# Shaping an antibody Fv against a DUF559 protein

The target is a DUF559 domain-containing protein from Pyramidobacter: MLKNDFAKSISKNTDESFELEFAFAAPERRWRADIAFPRVKVAVEIDGGTWTLGRHNRPGSVLKDMEKGNGYATRGWLVFHAPWEWIEDGEKVSELKEAVCKAIEKRQIEIFYGLGR

The starting heavy (HC) and light (LC) chains, each numbered sequentially: VH: DVQLQESGPSLVKPSQTLSLTCSVTGDSKKIKILSWIRKFPGNRLEYMGYVDKNGITGYNPSLKSRISITRDTSKNQYYLDLNSVTTEDTATYYCANMFGKYWGQGTLVTVSA VL: DIVLTQSPATLSVTPGNSVSLSCRASQSVEKDLHWYQQKSHESPRLLIKFAKQLQSGIPSRFSGSGSGTDFTLSINSVETEDFGMYFCQQLYQQPHTFGGGTKLEIK

A model of the two together, with the target as the first chain:
Amino acid sequence: MLKNDFAKSISKNTDESFELEFAFAAPERRWRADIAFPRVKVAVEIDGGTWTLGRHNRPGSVLKDMEKGNGYATRGWLVFHAPWEWIEDGEKVSELKEAVCKAIEKRQIEIFYGLGR
Amino acid sequence: DVQLQESGPSLVKPSQTLSLTCSVTGDSKKIKILSWIRKFPGNRLEYMGYVDKNGITGYNPSLKSRISITRDTSKNQYYLDLNSVTTEDTATYYCANMFGKYWGQGTLVTVSA
Amino acid sequence: DIVLTQSPATLSVTPGNSVSLSCRASQSVEKDLHWYQQKSHESPRLLIKFAKQLQSGIPSRFSGSGSGTDFTLSINSVETEDFGMYFCQQLYQQPHTFGGGTKLEIK
């Protein structure tokens, strides 16, 4: 619900299509981006935050997160991470939206020139 | 929403410079790149070139050094200059945004002696 | 320059029937292909961006398919307002060339 509203706002401002729960590494891996803008390879991961017993308290979970991060990097993705608390915070969500929109627009322009191909 | 409108002369003599303006109204921030496109008699479209918000341009090689695309950010206006025109430059000229969602209405320019 | 070849040049159809318009690129443009409709005395209207993405406000009878070099615009149950010119444009490489167009006309 909040992820969808956030993604729609960015999509409207940038005219870039998004997908939720996008499989950015298929068929090699089952990793999914919470929010993805696949044409420009920008993703936003909404993490559970520090307020819950999460996978970050387990060594195996930390290693899997690192592996997924490298999976993004080797595939040319720009990845933003935010706790869900930021999505509900008016000021924090506005700052994140601005940063993500700027990254999308930079890549849109680069693709438009034919750069980065 | 964004509105684009082309303006300029409808008749230009051979060897002169064709100069057109694209005026942007509404949410002008949505225009990251402004392109010029023309349609010849017979329904052939030609991409002419672009300018981005930093003044960086790219031109169709078919137009070589004859074309110049510029902008005036304070007026939300974009300009097309095409030098040394011939009758083959007779076309309807359009401005459009980066992905072609917004187009001006087009302006017919006839090059004739 | 990447050449886009549209076929057929003219397509005659009775309203209610379905049609497919072809756009073939001289080299792969991946999914960087748009479809436009242009009626007489109007500006081009974006129908489909990036091969398959139907634009807001465009009737669902329009759809796009393809990638690489072969692309298709499909119109299910053509309506009288659909007649006019259809153009493809590639955005893979500058200059962002257009196809020669397909005229859709009443049979």
């Amino acid at each position: 619900m909040l992820k969808n509203d956030f993604a729609k706002s960015i999509s409207k401002n940038t005219d870039e299509s998004f997908e939720l729960e996008f499989a950015f590494a298929a068929p090699e891996r089952r990793w999914r981006a919470d929010i993805a803008f696949p044409r420009v390879k920008v993703a936003v991961e909404i993490d559970g935050g520090t307020w819950t017993l999460g996978r970050h308290n387990r060594p195996g979970s930390v290693l899997k997160d690192m592996e997924k991060g490298n999976g993004y990097a080797t595939r040319g993705w720009l990845v933003f991470h935010a706790p869900w608390e930021w999505i509900e915070d008016g000021e924090k969500v506005s700052e994140l939206k601005e940063a993500v929109c700027k990254a999308i627009e930079k890549r849109q322009i680069e693709i438009f020139y034919g750069l980065g191909r | 929403d964004v509105q684009l409108q082309e303006s300029g002369p409808s008749l230009v003599k051979p060897s002169q410079t064709l100069s057109l303006t694209c005026s942007v109204t509404g949410d002008s921030k949505k225009i990251k790149i402004l392109s010029w496109i023309r349609k010849f008699p017979g329904n052939r479209l030609e991409y002419m070139g672009y300018v981005d918000k930093n003044g960086i341009t790219g031109y169709n090689p078919s137009l070589k050094s004859r074309i110049s695309i510029t902008r005036d950010t304070s007026k939300n206006q974009y300009y097309l200059d095409l030098n040394s025109v011939t009758t083959e430059d007779t076309a309807t000229y359009y401005c459009a945004n980066m992905f072609g969602k917004y187009w001006g209405q087009g302006t017919l320019v006839t090059v004739s002696a | 320059d990447i050449v886009l070849t549209q076929s057929p040049a003219t397509l005659s159809v009775t309203p209610g029937n379905s049609v497919s318009l072809s756009c073939r690129a001289s080299q792969s443009v991946e999914k960087d292909l748009h479809w436009y409709q242009q009626k007489s005395h109007e500006s081009p209207r974006l129908l489909i961006k990036f091969a398959k993405q139907l634009q807001s406000g465009i009737p669902s009878r329009f759809s796009g398919s393809g990638s690489g070099t072969d692309f298709t615009l499909s119109i299910n149950s053509v309506e009288t307002e659909d007649f006019g010119m259809y153009f493809c444009q590639q955005l893979y490489q500058q200059p962002h060339t257009f196809g020669g167009g397909t005229k859709l006309e009443i049979k």

Every structure and change in binding here is predicted rather than measured.

## Trial 1

HC K32 forms a salt bridge with target E105, and HC Y50 rests against target F112 and Y113. Is HC K32H/Y50S expected to bind less well than the starting design?

Result: No, comparable binding is expected, and the starting design stays. H32 hydrogen-bonds to E105, while S50 still touches both rings, suggesting that position 50 needs little bulk.

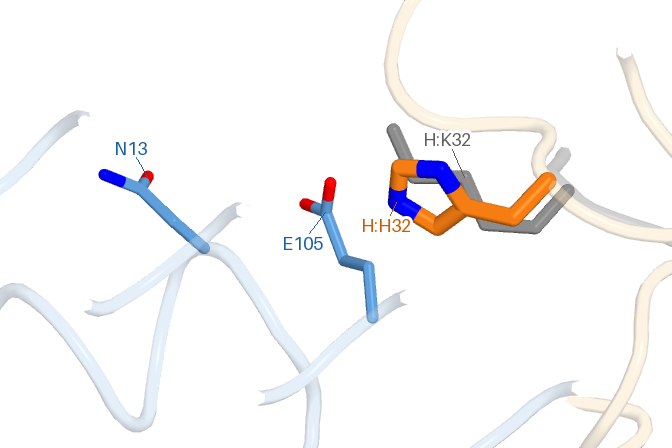
HC K32H near target N13 and E105, with the old side chain gray, the new orange and the target blue. Each close-up shows one of several predicted models, with close polar atoms joined by dashes; the description keeps to bonds found in a majority of the models.

## Trial 2

HC K32 pairs with target E105, HC K101 grazes target D15, and LC Y92 lies against target R117. In the model, does HC K32W/K101G with LC Y92R tighten or loosen the complex?

Result: It loosens the modelled complex greatly, leaving no reliable pose. Removing two positive charges near target acids and adding one beside R117 could each contribute.

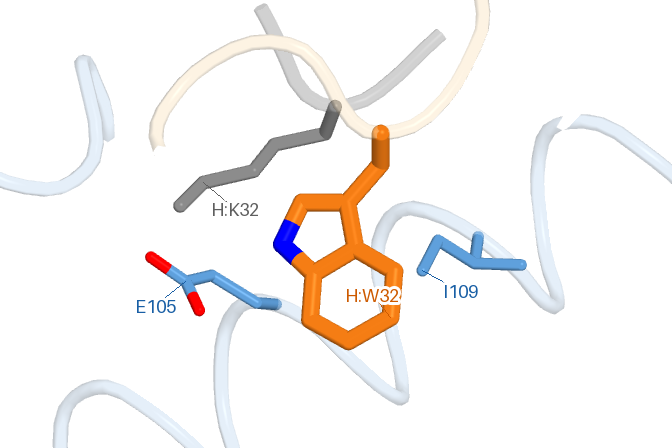
HC K32W near target E105 and I109.

## Trial 3

HC I33 contacts target I109 and F112, and LC Y92 contacts target R117. True or false: HC I33E with LC Y92D would cost predicted binding.

Result: True, much predicted binding is lost, and the binder cannot be placed with confidence. Burying glutamate against hydrophobic side chains may be costly.

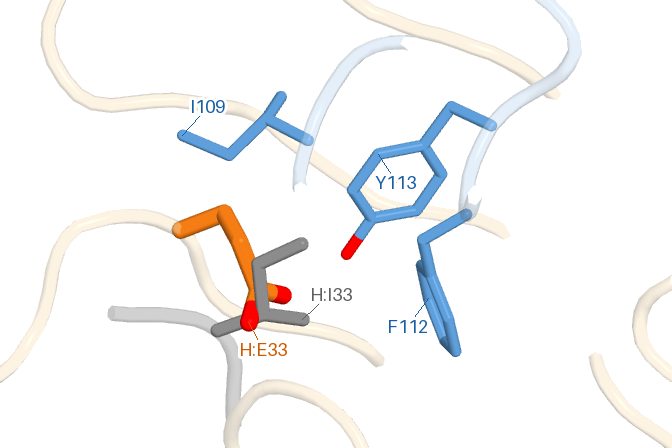
HC I33E near target I109, F112 and Y113.

## Trial 4

HC M98 touches target Q108 and F112, LC K49 pairs with target D15, and LC F50 leans on target R39. Is weaker binding expected from HC M98H with LC K49F/F50Y?

Result: Yes, far weaker binding is expected, with no dependable pose. Phenylalanine cannot replace the lysine's salt bridge, and histidine may suit F112 less than flexible methionine does.

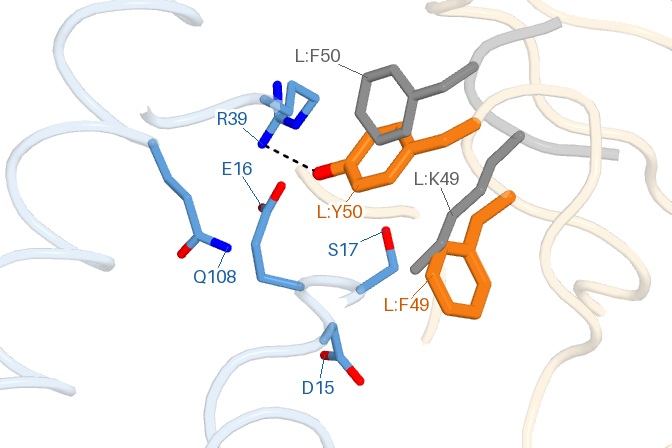
LC K49F/F50Y near target D15, S17 and R39.

## Trial 5

HC Y50 meets target F112 and Y113, and LC Q53 hydrogen-bonds to target S17. Does HC Y50H with LC Q53K tighten or loosen the modelled complex?

Result: It loosens the modelled complex. H50 keeps both aromatic contacts, but K53 finds no lasting partner. The lost hydrogen bond may matter, as may the loss of LC E30's salt bridge to target R117.

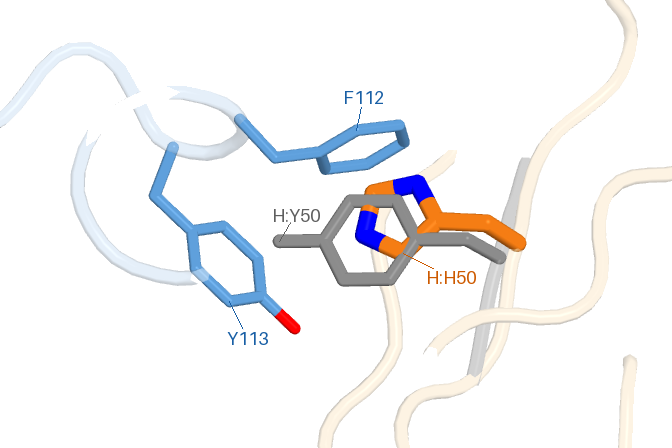
HC Y50H near target F112 and Y113.

## Trial 6

HC Y50 sits against target F112 and Y113, and LC Q94 hydrogen-bonds to the F112 backbone. True or false: HC Y50E with LC Q94E would cost predicted binding.

Result: True, the predicted loss is large and the pose uncertain. Both changes bring negative charge to an aromatic patch that probably cannot compensate for it.

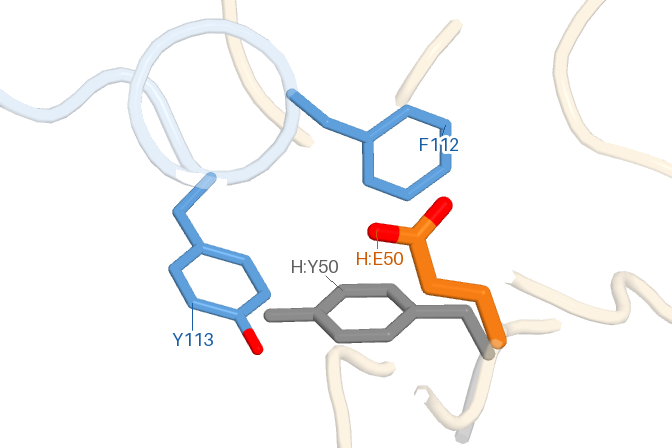
HC Y50E near target F112 and Y113.

## Trial 7

HC K30 and S35 only brush target K12 and F112, respectively, while LC F50 rests on target R39. Is HC K30L/S35F with LC F50T expected to bind less well?

Result: Yes, much weaker binding is predicted, and no clear pose emerges. Threonine lacks a broad face for the arginine, and phenylalanine at HC 35 may crowd its surroundings.

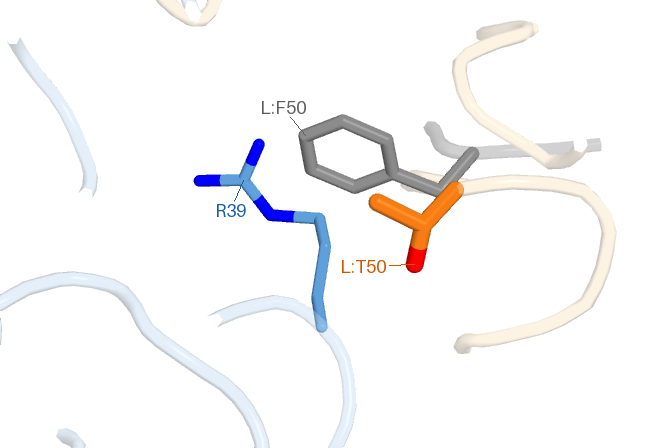
LC F50T near target R39.

## Trial 8

HC K101 grazes target D15, LC F50 contacts target R39, and LC L91 skims target I111. In the model, does HC K101M with LC F50Y/L91F tighten or loosen the complex?

Result: Neither; modelled binding is about the same, so the starting design stays. M101 lies against D15, whose salt bridge passes from LC K49 to HC K30, and F91 remains peripheral. Y50 keeps a ring on R39, so LC F50Y alone is unlikely to explain trial 4.

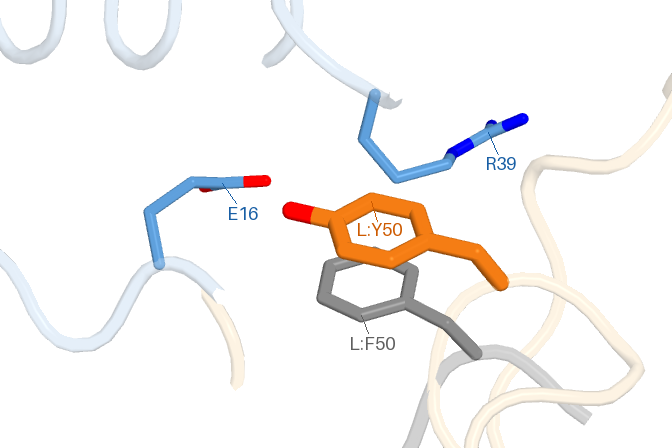
LC F50Y near target E16 and R39.

## Trial 9

HC Y50 touches target F112 and Y113, while HC T57 has no consistent target contact. True or false: HC Y50A/T57S would cost predicted binding.

Result: False; it gains predicted binding and becomes the best design so far. A50 retains F112, and S57 grazes Y113. That tyrosine trades its hydrogen bond with HC D52 for one with the HC I56 backbone and also meets LC Q94. A smaller residue 50 may let it settle differently, although trial 1 shows the same rearrangement without a gain.

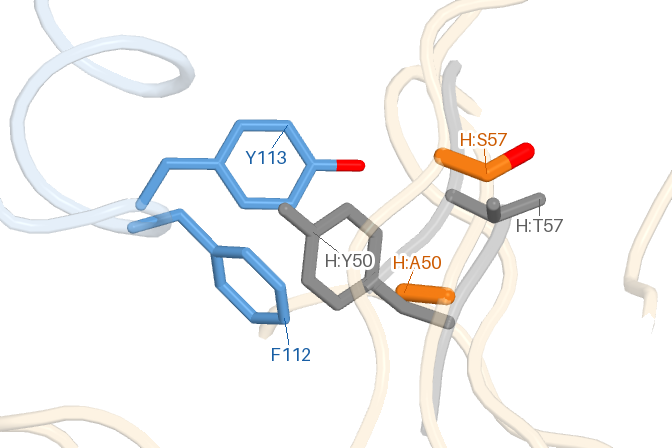
HC Y50A/T57S near target F112 and Y113.

## Trial 10

HC I33 contacts target I109 and F112, HC D52 contacts target I109 and Y113, and LC Q53 hydrogen-bonds to target S17. Is HC I33N/D52S with LC Q53E expected to bind less well than the best design so far?

Result: No; better binding is expected, and all three changes carry forward. Y113 now hydrogen-bonds to N33 and to the backbones of HC V51 and S52, while E53 keeps the S17 bond. A compact, neutral pocket for the tyrosine plausibly outweighs the loss of the LC E30 and D32 salt bridges to target R117.

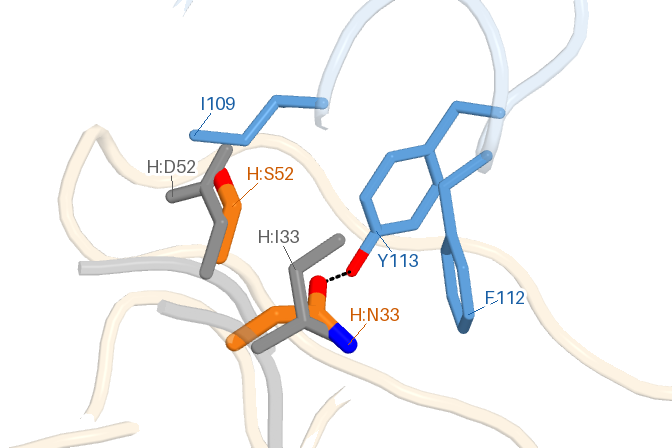
HC I33N/D52S near target I109, F112 and Y113.

## Trial 11

LC K49 holds target D15 through a salt bridge and a backbone hydrogen bond, while LC Y92 now just brushes target R117. Does LC K49E/Y92F tighten or loosen the modelled complex?

Result: It loosens the modelled complex sharply, leaving no trustworthy pose. Repulsion between E49 and D15 is the likeliest cause, though the changes are not tested separately.

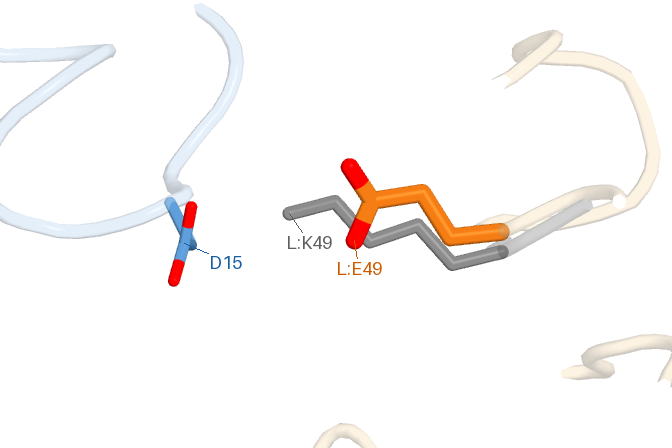
LC K49E near target D15.

## Trial 12

HC K53 skims target I109, and LC E30 now has no regular partner. True or false: HC K53I with LC E30D would cost predicted binding.

Result: False; predicted binding improves, making this the best design so far. I53 still only skims I109 and D30 stays unengaged, so their own contacts do not explain the gain. Elsewhere, LC D32 regains its salt bridge to target R117, LC L91 meets target F112, and target Y113 swaps a backbone hydrogen bond from HC I56 to HC A50.

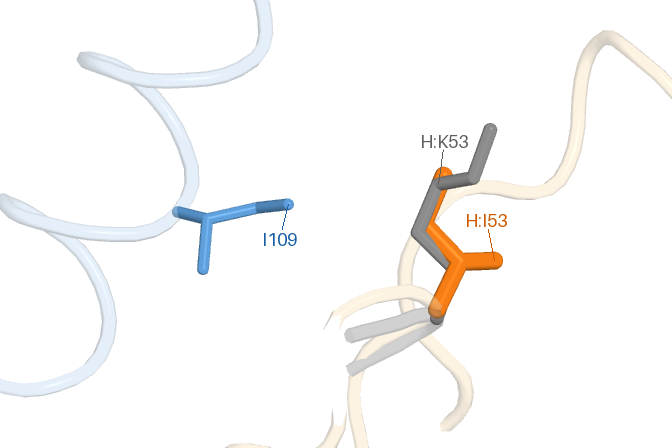
HC K53I near target I109.

## Trial 13

HC K32 pairs with target E105, HC N33 touches target F112 and hydrogen-bonds to Y113, and LC F50 rests on target R39. Is weaker binding expected from HC K32Y/N33F with LC F50Y?

Result: Yes, far weaker binding is predicted, without a credible pose. LC F50Y is tolerated in trial 8, so suspicion falls on the HC rings, which give up a salt bridge and a hydrogen bond and may crowd the target helix.

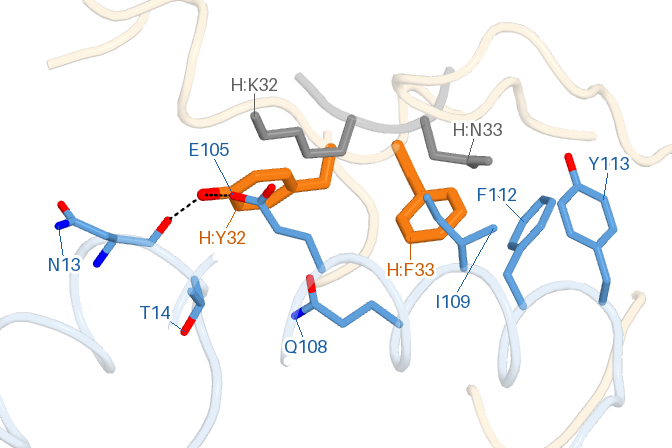
HC K32Y/N33F near target E105, F112 and Y113.

## Trial 14

HC G58 grazes target Y113, LC E53 hydrogen-bonds to target S17, and LC L91 contacts target F112. In the model, does HC G58L with LC E53Q/L91A tighten or loosen the complex?

Result: It loosens the modelled complex considerably. Q53 keeps S17, A91 still touches F112, and L58 presses on Y113. However, HC N33 and A50 lose F112, and A50 loses its bond to Y113. The added leucine may displace the target's rings.

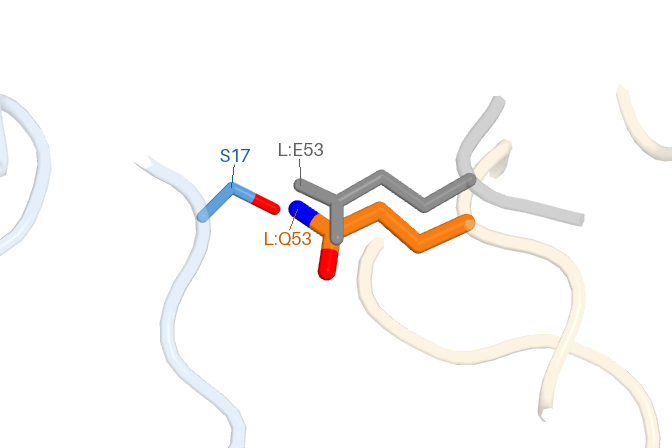
LC E53Q near target S17.

## Trial 15

HC S52 touches target I109 and Y113, hydrogen-bonding to the latter through its backbone, and LC Y92 engages target R117. True or false: HC S52Q with LC Y92F would cost predicted binding.

Result: True, predicted binding drops. F92 preserves the R117 contacts, but Q52 gives up the hydrogen bond, and HC I56 parts from target Y113 and L115. The longer glutamine probably disturbs the tyrosine pocket.

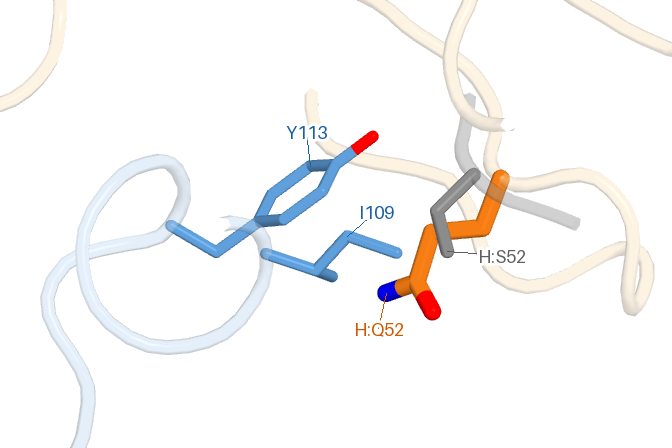
HC S52Q near target I109 and Y113.

## Trial 16

HC K32 pairs with target E105, while LC H96 lies against target F112 and hydrogen-bonds to its backbone. Is HC K32R with LC H96L expected to bind less well?

Result: Yes, much weaker binding is expected, and the binder shifts. R32 forms salt bridges with target E98 and E105, but L96 cannot make the histidine's hydrogen bond, and HC N33 loses target F112 and Y113. The extra salt bridge seems a poor exchange for that grip.

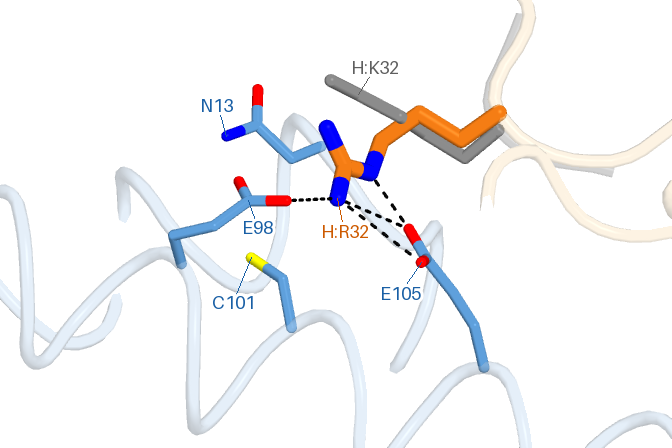
HC K32R near target N13, E98 and E105.

## Trial 17

HC S52 adjoins target I109 and Y113, and HC F99 contacts target D15, R39 and Q108. Does HC S52R/F99S tighten or loosen the modelled complex?

Result: It loosens the modelled complex greatly, and no pose is convincing. Arginine may overfill the space beside Y113, while serine forfeits the ring's broad contact surface.

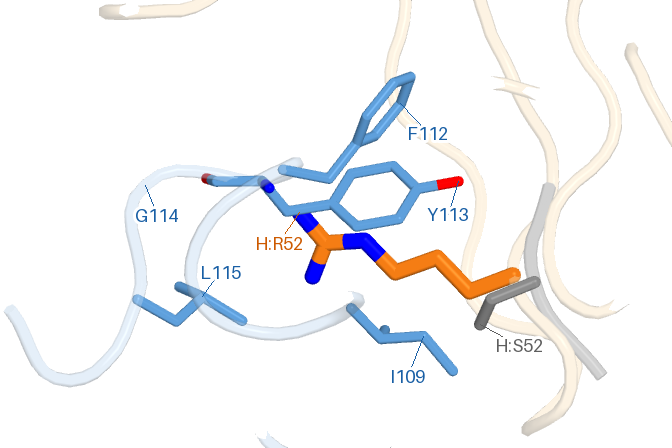
HC S52R near target I109, F112 and Y113.

## Trial 18

HC K32 forms a salt bridge with target E105, and HC S57 brushes target Y113. True or false: HC K32R/S57T would cost predicted binding.

Result: False; predicted binding is retained at about the same level, and the best design so far stays. R32 keeps the salt bridge, and T57 still grazes Y113, whose hydrogen bond moves from HC A50 back to I56. Arginine's acceptance here points to LC H96L as the likelier problem in trial 16.

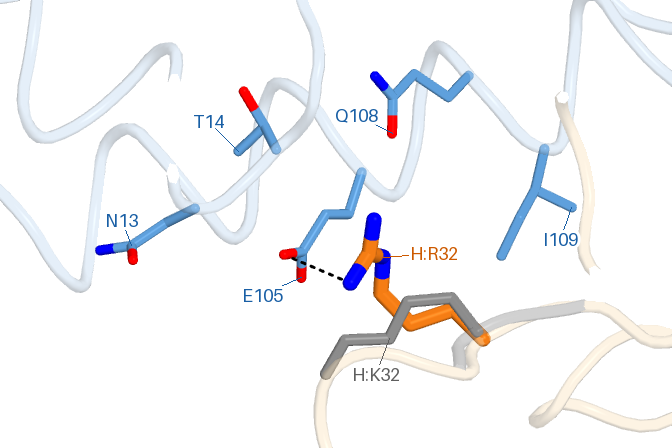
HC K32R near target N13, E105 and I109.

## What this target wants

The best design overall comes from trial 12 and is predicted to bind far better than the start, with a confidently modelled interface. It carries HC I33N/Y50A/D52S/K53I/T57S and LC E30D/Q53E.

Final sequence: VH: DVQLQESGPSLVKPSQTLSLTCSVTGDSKKIKNLSWIRKFPGNRLEYMGAVSINGISGYNPSLKSRISITRDTSKNQYYLDLNSVTTEDTATYYCANMFGKYWGQGTLVTVSA VL: DIVLTQSPATLSVTPGNSVSLSCRASQSVDKDLHWYQQKSHESPRLLIKFAKELQSGIPSRFSGSGSGTDFTLSINSVETEDFGMYFCQQLYQQPHTFGGGTKLEIK

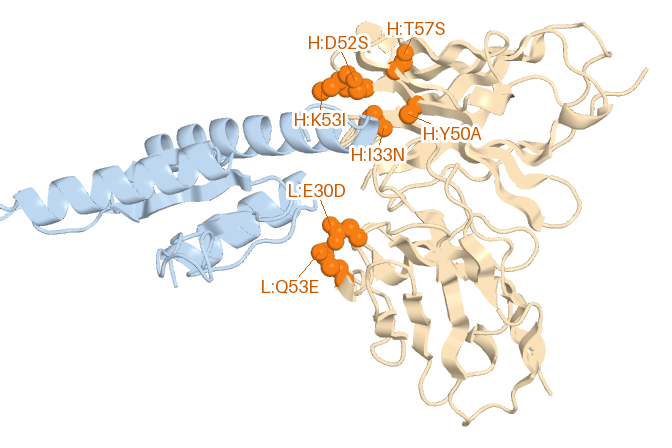
The final complex, with the target pale blue, the binder pale orange and the changed side chains as orange spheres.

Because changes come in groups, individual preferences are inferences. The predictions favor a close fit around target F112 and Y113. Small, neutral residues suit this site: HC N33, A50 and S52 make room for Y113 and hydrogen-bond to it, largely through backbone. Hydrophobic HC M98 and LC L91 cover F112, while polar LC Q94 and H96 bond to its backbone.

Around that core, the predictions favor lysine or arginine at HC 32 for target E105, lysines at HC 101 and LC 49 near target D15, and rings at HC 99 and LC 50 against target R39. LC E53 supplies a hydrogen bond to target S17, and LC D32 and Y92 hold target R117.

They disfavor acids beside the aromatic pair or facing D15, tryptophan or tyrosine at HC 32, bulky replacements at HC 33, 52 or 58, and giving up the hydrogen bond from LC H96.